Worked Problems in Binder Design: A Nanobody on a ClpS Core Domain

The target is a ClpS core domain-containing protein from flowering plants (Mesangiospermae); ClpS proteins are adaptors that deliver substrates to the Clp protease. The binder is a nanobody. Every structure and every binding outcome here is computed; none has been measured. Residues are counted straight along each chain as shown, not by an antibody numbering scheme.

Target sequence: MKDKRGTGSGDSYRVLLIDDTRHSEKLVAKVLPQVVPSVTPDDARKLFHESREHGMAIVIVTVKEHAEFYAQMMVRGGLRSTIEPDSSTL
Starting nanobody: QVQLQESGGGLVQAGGSLRLSCAGSGRISSFANVAWFRQAPGKEREFVSSIFMYNDIIVYRDSVKGRFTIARDNAANAVYLQMNSLKPEDTAVYYCAARESRREYQYWGQGTQVTVSS

Backbone model:
């Protein structure tokens, strides 16, 4: 994925776990490693708690196409997810 | 150098409404998200609501969903929290916070007191 705006940094996007009532430590620890293999169950538990405390947690940073795919798969697995650019300006 | 300032707190009867405002010395739309937190005496600070600047995704803590509404106004350079159907359990100091890039919330206001009497 390529940033076509000609602005500064890369074209990376953050995949977010967004806090939601249906989340539990068990559900997040099951689903996140299935969707994003580099995330361990222990990492997923930490991300769940962070999302509860802050409203969101950053799962992974990657190119836009992969970030969209991960967010979509997280949603299909029962988690709330979105993406955002990996810079303060897009 | 970015400073956030909350306003709109006060004393209100249960069932009443208040509108909190968060204004910044810098452009609020440049943050990744702006969030409201609250802290009651003797309790840990807790997340209330957030709006994400990239796509206007909004998150609410379960206990306020349906009663609180977060919105931003780019022309006024502000974020608002409309608080309806207030309950004594909502009594707290409310903080506006902003997150840049990958850091946690880097900028915090000084807080505004909300007191809901039964």
């Amino acid at each position: 994925m390529k940033d076509k705006r000609g602005t500064g940094s890369g074209d990376s996007y953050r995949v977010l776990l967004i806090d939601d009532t249906r989340h539990s430590e068990k559900l997040v620890a099951k689903v996140l490693p299935q969707v994003v293999p580099s995330v361990t169950p222990d990492d997923a538990r930490k991300l769940f708690h962070e999302s509860r405390e802050h409203g969101m947690a950053i799962v992974i940073v990657t190119v836009k196409e992969h970030a969209e795919f991960y967010a979509q798969m997280m949603v299909r697995g029962g988690l709330r997810s979105t993406i955002e650019p990996d810079s303060s300006t897009l | 150098q970015v400073q956030l300032q909350e306003s709109g707190g006060g004393l209100v009867q249960a069932g009443g409404s208040l509108r909190l405002s968060c204004a910044g010395s810098g452009r609020i739309s440049s943050f990744a998200n702006v969030a409201w937190f609250r802290q009651a005496p003797g309790k840990e600070r807790e997340f209330v609501s957030s709006i994400f600047m990239y796509n206007d995704i909004i998150v609410y803590r379960d206990s306020v969903k349906g009663r609180f509404t977060i919105a931003r106004d780019n022309a006024a350079n502000a974020v608002y929290l409309q608080m309806n159907s207030l309950k004594p359990e909502d009594t707290a100091v409310y903080y506006c916070a902003a997150r840049e890039s990958r850091r946690e919330y880097q900028y915090w206001g000084q807080g505004t007191q909300v007191t809901v009497s039964s």

In the modelled starting complex, CDR2 runs along the target's strands. Binder Phe52 packs on target Leu16, Ile18 and Met56, Tyr54 covers Ile83, Glu84 and Pro85, and Asn55 hydrogen-bonds to Thr82. CDR3 supplies charge: Arg99 pairs with target Glu84 and Arg102 with Asp86, though both lie near the like-charged Arg14. Binder Glu104 sits close to target Glu50, also a like charge, while Tyr105 and the framework residues Phe37 and Phe47 rest on His54.

Each problem changes the incumbent, the best design so far. A variant predicted to bind better becomes the new incumbent; otherwise all its substitutions are dropped.

1. Is binding gained or reduced with Y54L + I57Y + R102K? In the incumbent, binder Tyr54 packs on target Ile83, Glu84 and Pro85, Ile57 packs on Thr82, and Arg102 packs on Val61 and forms a salt bridge with Asp86.
Result: Reduced, by a large margin, in the prediction. The model settles on no reliable arrangement, so the new contacts can't be read. One possible reason is that Leu54 lacks the aromatic ring that covered Ile83 and Pro85, but the three substitutions can't be separated.

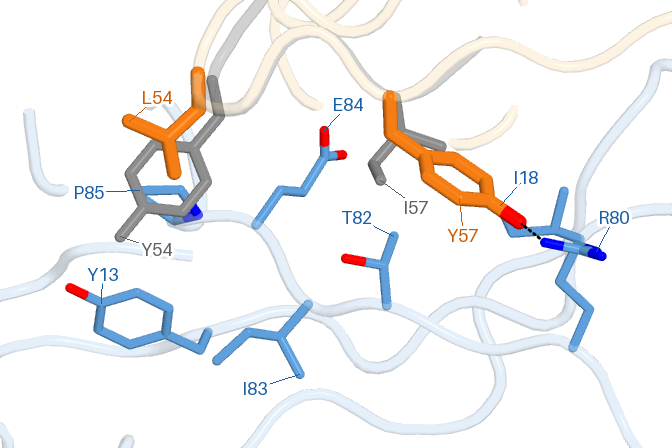
Y54L and I57Y, with the old side chain gray, the new one orange and target residues, including Thr82, Ile83 and Pro85, blue. These views use one predicted model apiece and draw its polar contacts as dashes; only those that persist from model to model count as bonds in the text.

2. Does R99E + R102N make this nanobody a weaker binder of the target? Binder Arg99 packs on target Met56 and pairs with Glu84; Arg102 packs on Val61 and pairs with Asp86. Both sit near Arg14.
Result: Yes, much weaker as modelled, again without a dependable pose. A likely reason is lost charge pairing: Glu99 would bring a negative charge towards Glu84, and Asn102 has no charge to offer Asp86. The pair doesn't show which loss matters more.

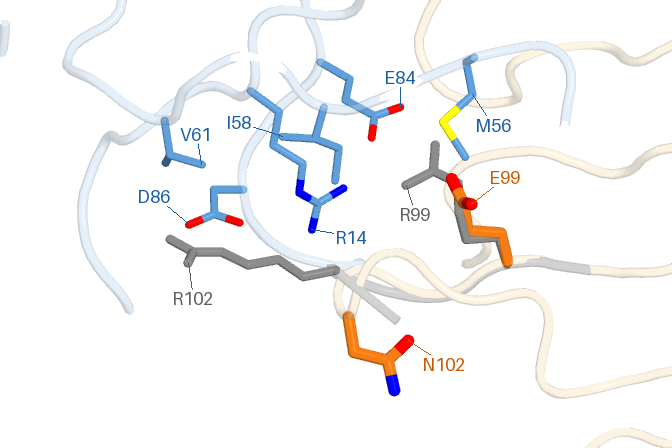
R99E and R102N laid onto the earlier design's pose, near target Arg14, Glu84 and Asp86.

3. Tell me whether S30H + N55R leaves the nanobody binding the target better or worse than the incumbent. Binder Ser30, in CDR1, has no lasting contact with the target; Asn55, in CDR2, hydrogen-bonds to Thr82.
Result: Worse, and far worse, by prediction. The complex can't be placed with confidence. Arginine is much longer than asparagine and may not fit where Asn55 meets Thr82, though His30 could share the blame.

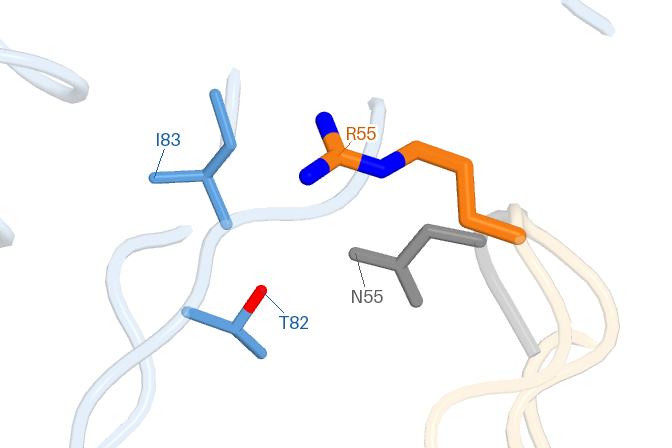
N55R laid onto the earlier design's pose, beside target Thr82 and Ile83.

4. Is binding gained or reduced with N33Q? Binder Asn33 lies in CDR1 and makes no lasting contact with the target.
Result: Reduced, and heavily, in the computed ranking. No trustworthy pose emerges. The contacts don't explain so large a loss from a single substitution; perhaps the longer side chain disturbs the loops around it.

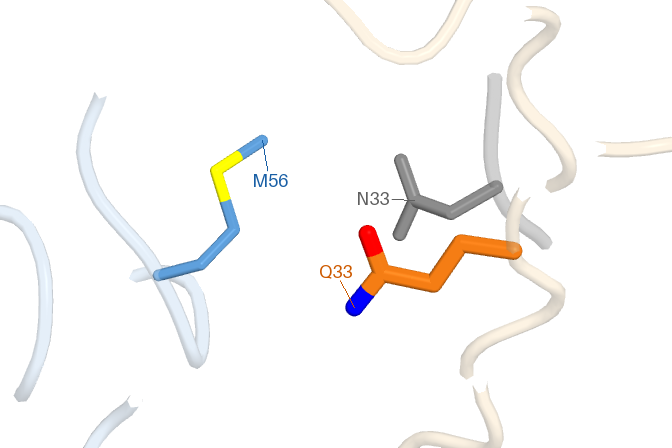
N33Q, with target Met56 drawn nearby.

5. Does A32S make this nanobody a weaker binder of the target? Binder Ala32, in CDR1, only grazes target Arg14 and Glu84.
Result: No, a stronger one is predicted, and Ser32 is carried forward. It now hydrogen-bonds to target Arg14. The likely reason is that serine's hydroxyl gives this polar spot a partner that alanine's methyl group can't. With only one substitution made, the gain belongs to it.

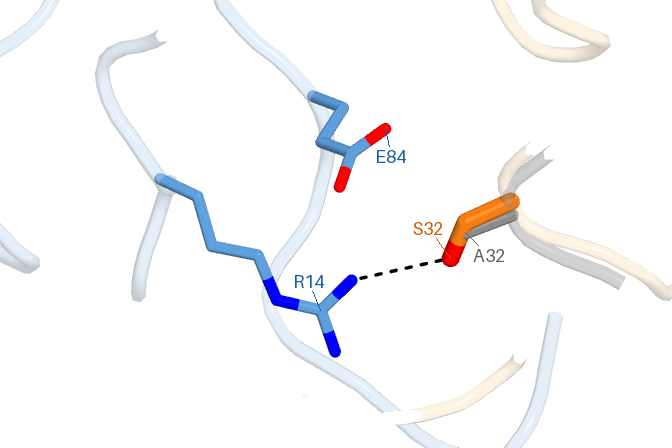
A32S, facing target Arg14 and Glu84.

6. Tell me whether S30D + S101G leaves the nanobody binding the target better or worse than the incumbent. Binder Ser30 still touches nothing steadily, and Ser101, in CDR3, lies lightly against target Arg14.
Result: Better, according to the model, so both substitutions are kept. Asp30 still makes no lasting contact. Gly101 brushes Arg14 and Ile58, and nearby Arg103 gains a salt bridge with target Glu50. Losing a side chain at 101 may give CDR3 more freedom to settle, but the pair shares the credit.

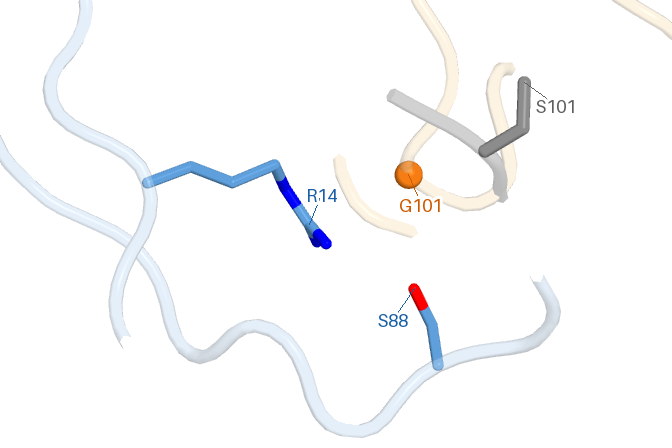
S101G, with target Arg14 and Ser88.

7. Is binding gained or reduced with N55D? Binder Asn55 hydrogen-bonds to target Thr82.
Result: Reduced, by prediction. Asp55 keeps the hydrogen bond to Thr82, yet its neighbors lose ground: Ser32 gives up its bond to target Arg14, and Tyr54 no longer packs on Tyr13 or Glu84. The added negative charge may sit poorly near acidic Glu84.

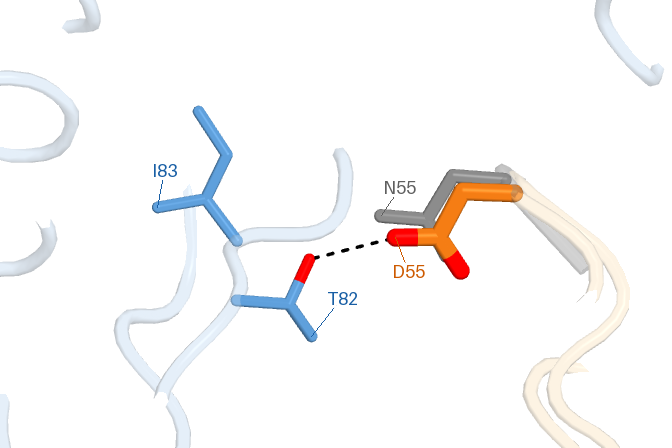
N55D, beside target Thr82 and Ile83.

8. Does G101Y make this nanobody a weaker binder of the target? Binder Gly101 lies lightly against target Arg14 and Ile58.
Result: Yes, far weaker in the modelled comparison. Tyr101 does find new packing on target Ser87 and Ser88, and the backbone of Glu100 now hydrogen-bonds to Arg14. Against that, Ser32 trades its bond to Arg14 for one to Glu84, Tyr54 leaves Tyr13, and Asp62 loses its hydrogen bond to Thr21. The bulky ring probably pushes its surroundings out of place.

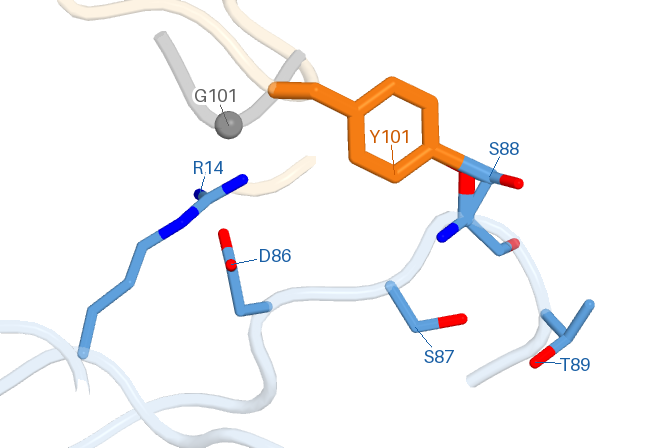
G101Y, among target Arg14, Ser87 and Ser88.

9. Tell me whether E100D leaves the nanobody binding the target better or worse than the incumbent. Binder Glu100, in CDR3, just reaches target Thr89.
Result: Neither; predicted binding is about equal, and the incumbent stays. Asp100 makes similarly slight contact with Ser88 and Leu90. The charge is unchanged and little was at stake in contact, which probably explains the tie.

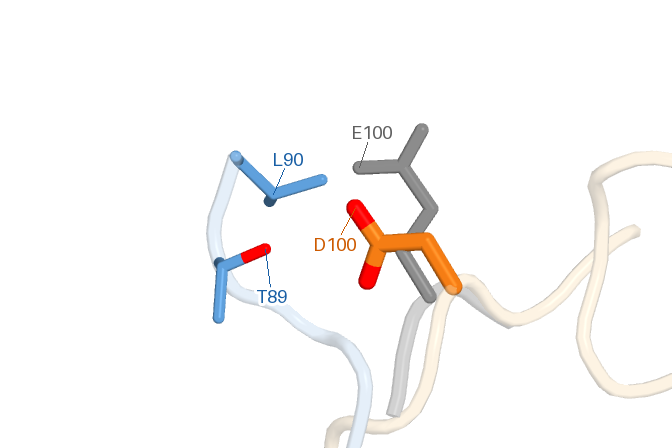
E100D, near target Thr89 and Leu90.

10. Is binding gained or reduced with V59E + E100W + R102K? Binder Val59 packs on target Ile18, Glu100 just reaches Thr89, and Arg102, in the present pose, packs on Leu90 and hydrogen-bonds to its backbone.
Result: Reduced, with a large predicted drop and no pose worth reading. Glu59 would set a charge against greasy Ile18, a plausible cost, but any of the three could be responsible.

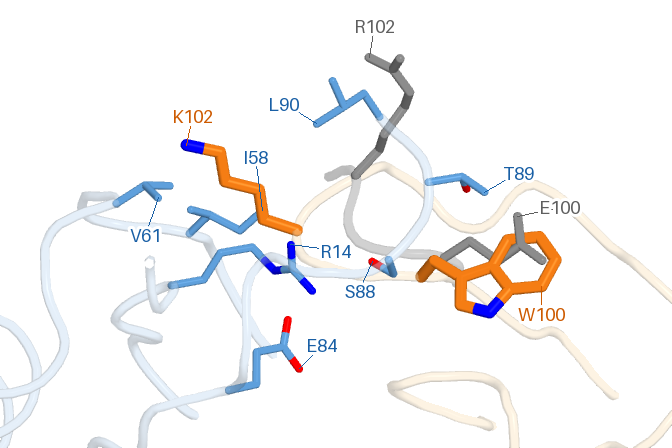
E100W and R102K laid onto the earlier design's pose, near target Arg14, Thr89 and Leu90.

11. Does I57Y + R99Y make this nanobody a weaker binder of the target? Binder Ile57 packs on target Thr82; Arg99 packs on Met56 and pairs with Glu84, close to Arg14.
Result: Yes, much weaker by computation. Tyr57 gains contacts, packing on Ile18, Arg80 and Thr82 and hydrogen-bonding to Arg80, and Tyr99 keeps Met56 and a hydrogen bond to Glu84. But the whole pose shifts, and both Ser32's bond to Arg14 and Tyr105's bond to the His54 backbone are lost. Tyr99 carries no positive charge to pair with Glu84, a likely part of the cost; the effect of Tyr57 can't be told apart.

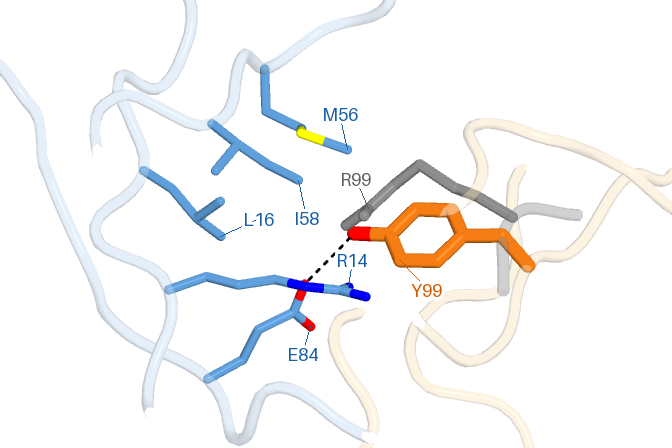
R99Y, near target Arg14, Met56 and Glu84.

12. Tell me whether R103K leaves the nanobody binding the target better or worse than the incumbent. Binder Arg103 packs on target Glu50 and forms a salt bridge with it, while its backbone hydrogen-bonds to His54.
Result: Neither; the model puts the two about level, and Arg103 stays. Lys103 keeps the salt bridge but loses the other contacts. The preserved positive charge is probably what matters most here.

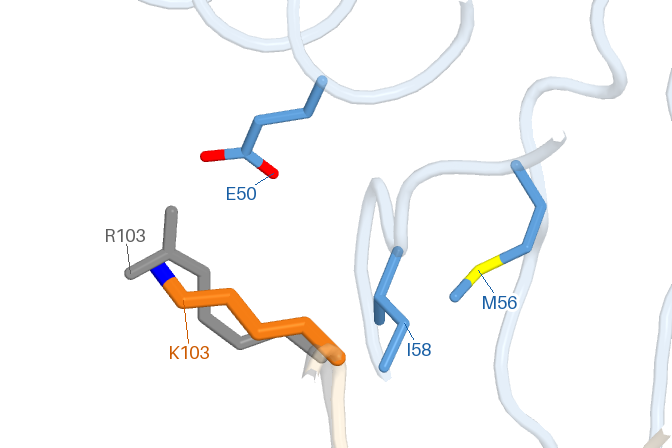
R103K, near target Glu50, Met56 and Ile58.

13. Is binding gained or reduced with F52L + N55Q? Binder Phe52 packs on target Leu16, Ile18 and Met56; Asn55 hydrogen-bonds to Thr82.
Result: Reduced, as predicted by the model. Leu52 holds on to Ile18 alone, whereas Gln55 keeps its hydrogen bond and also packs on Thr82. The contacts point to the loss of the broad aromatic ring at 52, but the two substitutions were not tested apart.

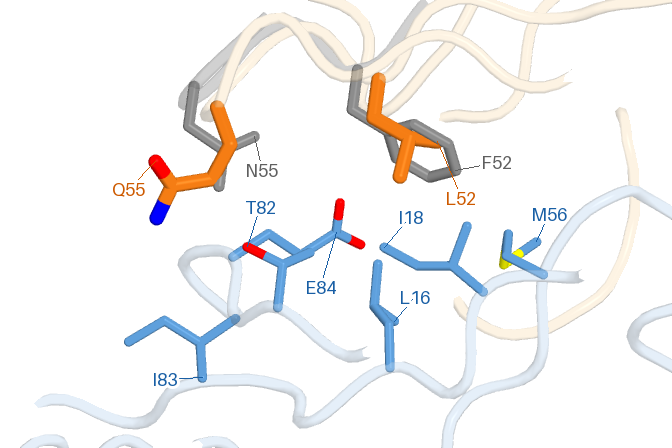
F52L and N55Q, over target Leu16, Ile18, Met56 and Thr82.

14. Does Y105H make this nanobody a weaker binder of the target? Binder Tyr105, in CDR3, packs on target His54, and its side chain hydrogen-bonds to the backbone there.
Result: Yes, far weaker in the prediction, with no settled pose. Histidine has a smaller ring and no phenol hydroxyl, so it probably can't replace both contacts. This substitution stands alone, so the loss is its own.

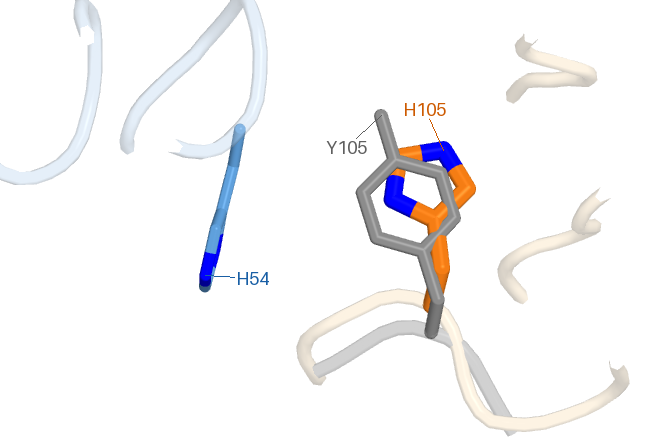
Y105H laid onto the earlier design's pose, beside target His54.

15. Tell me whether I57V + I58L + E104Y leaves the nanobody binding the target better or worse than the incumbent. Binder Ile57 packs on target Thr82, the backbone of Ile58 hydrogen-bonds to Arg80, and Glu104 lightly touches His54.
Result: Better, by prediction, and all three are carried forward. Val57 and Leu58 keep the old contacts. Tyr104 packs on Glu50, His54 and Met56 and hydrogen-bonds to Glu50. Arg102 now packs on Arg14 and Ile58, while Arg103 loses its salt bridge with Glu50. Replacing an acid near Glu50 with an aromatic ring is the likeliest help, though the credit is formally shared.

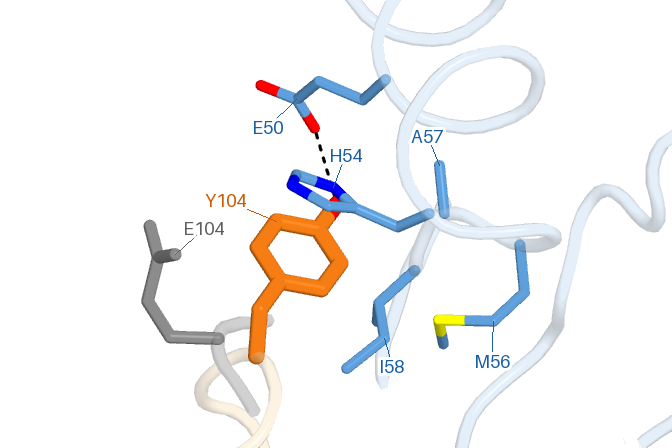
E104Y, against target Glu50, His54 and Met56.

16. Is binding gained or reduced with D30G + Y54K + L58V? Binder Asp30 has no lasting contact, Tyr54 packs on target Tyr13, Ile83, Glu84 and Pro85, and the backbone of Leu58 hydrogen-bonds to Arg80.
Result: Reduced, and severely, in the computed ranking. The pose shifts, and none of the three new residues holds a steady contact. Ser32, Val57 and Val59 also lose theirs to Arg14, Thr82 and Ile18. Lysine has no ring to cover the patch that Tyr54 filled, a probable cause, but the others can't be cleared.

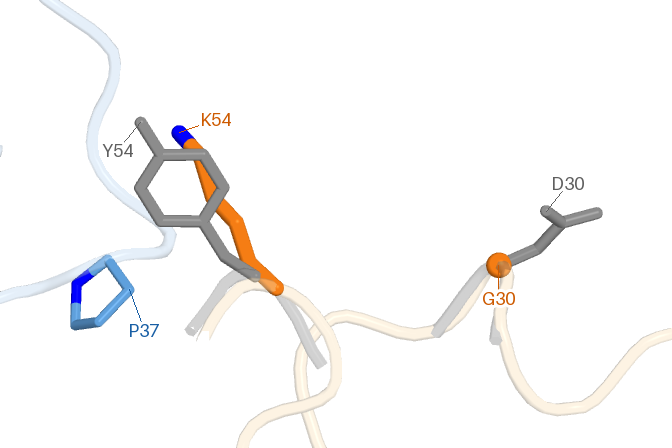
Y54K and D30G, with the old binder laid onto the new pose and target Pro37 drawn.

The incumbent left standing is the variant from problem 15, predicted to bind far better than the starting nanobody. It carries S30D, A32S, I57V, I58L, S101G and E104Y.

Final nanobody: QVQLQESGGGLVQAGGSLRLSCAGSGRISDFSNVAWFRQAPGKEREFVSSIFMYNDVLVYRDSVKGRFTIARDNAANAVYLQMNSLKPEDTAVYYCAAREGRRYYQYWGQGTQVTVSS

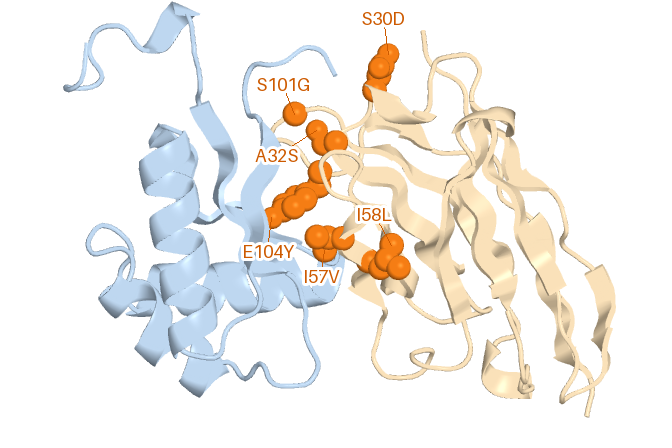
The whole final complex, with the target pale blue, the binder pale orange and the side chains that differ from the start shown as orange spheres.

What does this target want from a binder? The predictions favor a CDR2 that lays aromatic and greasy side chains along the strands. Tyr54 covers the Ile83 to Pro85 stretch, and both replacements tried there, leucine and lysine, fall in losing groups. Phe52 seems to need its ring, though leucine was tested only alongside another change. Position 55 favors asparagine: aspartate alone is worse, and arginine and glutamine lose in company. Position 57 accepts valine, while tyrosine appears only in variants that fare far worse.

In CDR3, the predictions favor arginine at 99 and 102, facing target Glu84 and Asp86; every replacement loses, though always in combination. Tyr105 is the clearest requirement, since histidine alone costs a great deal. Tyrosine at 104 suits the patch around Glu50 and His54, and glycine at 101 is better left small, because tyrosine there is costly. Positions 100 and 103 tolerate swaps that keep the charge.

In CDR1, serine at 32 is a clear predicted gain through target Arg14, and Asn33 should be left alone even though it touches nothing. What the predictions advise against is bulk at 101, acid placed near Glu50 or Glu84, and the loss of positive charge opposite the target's acids.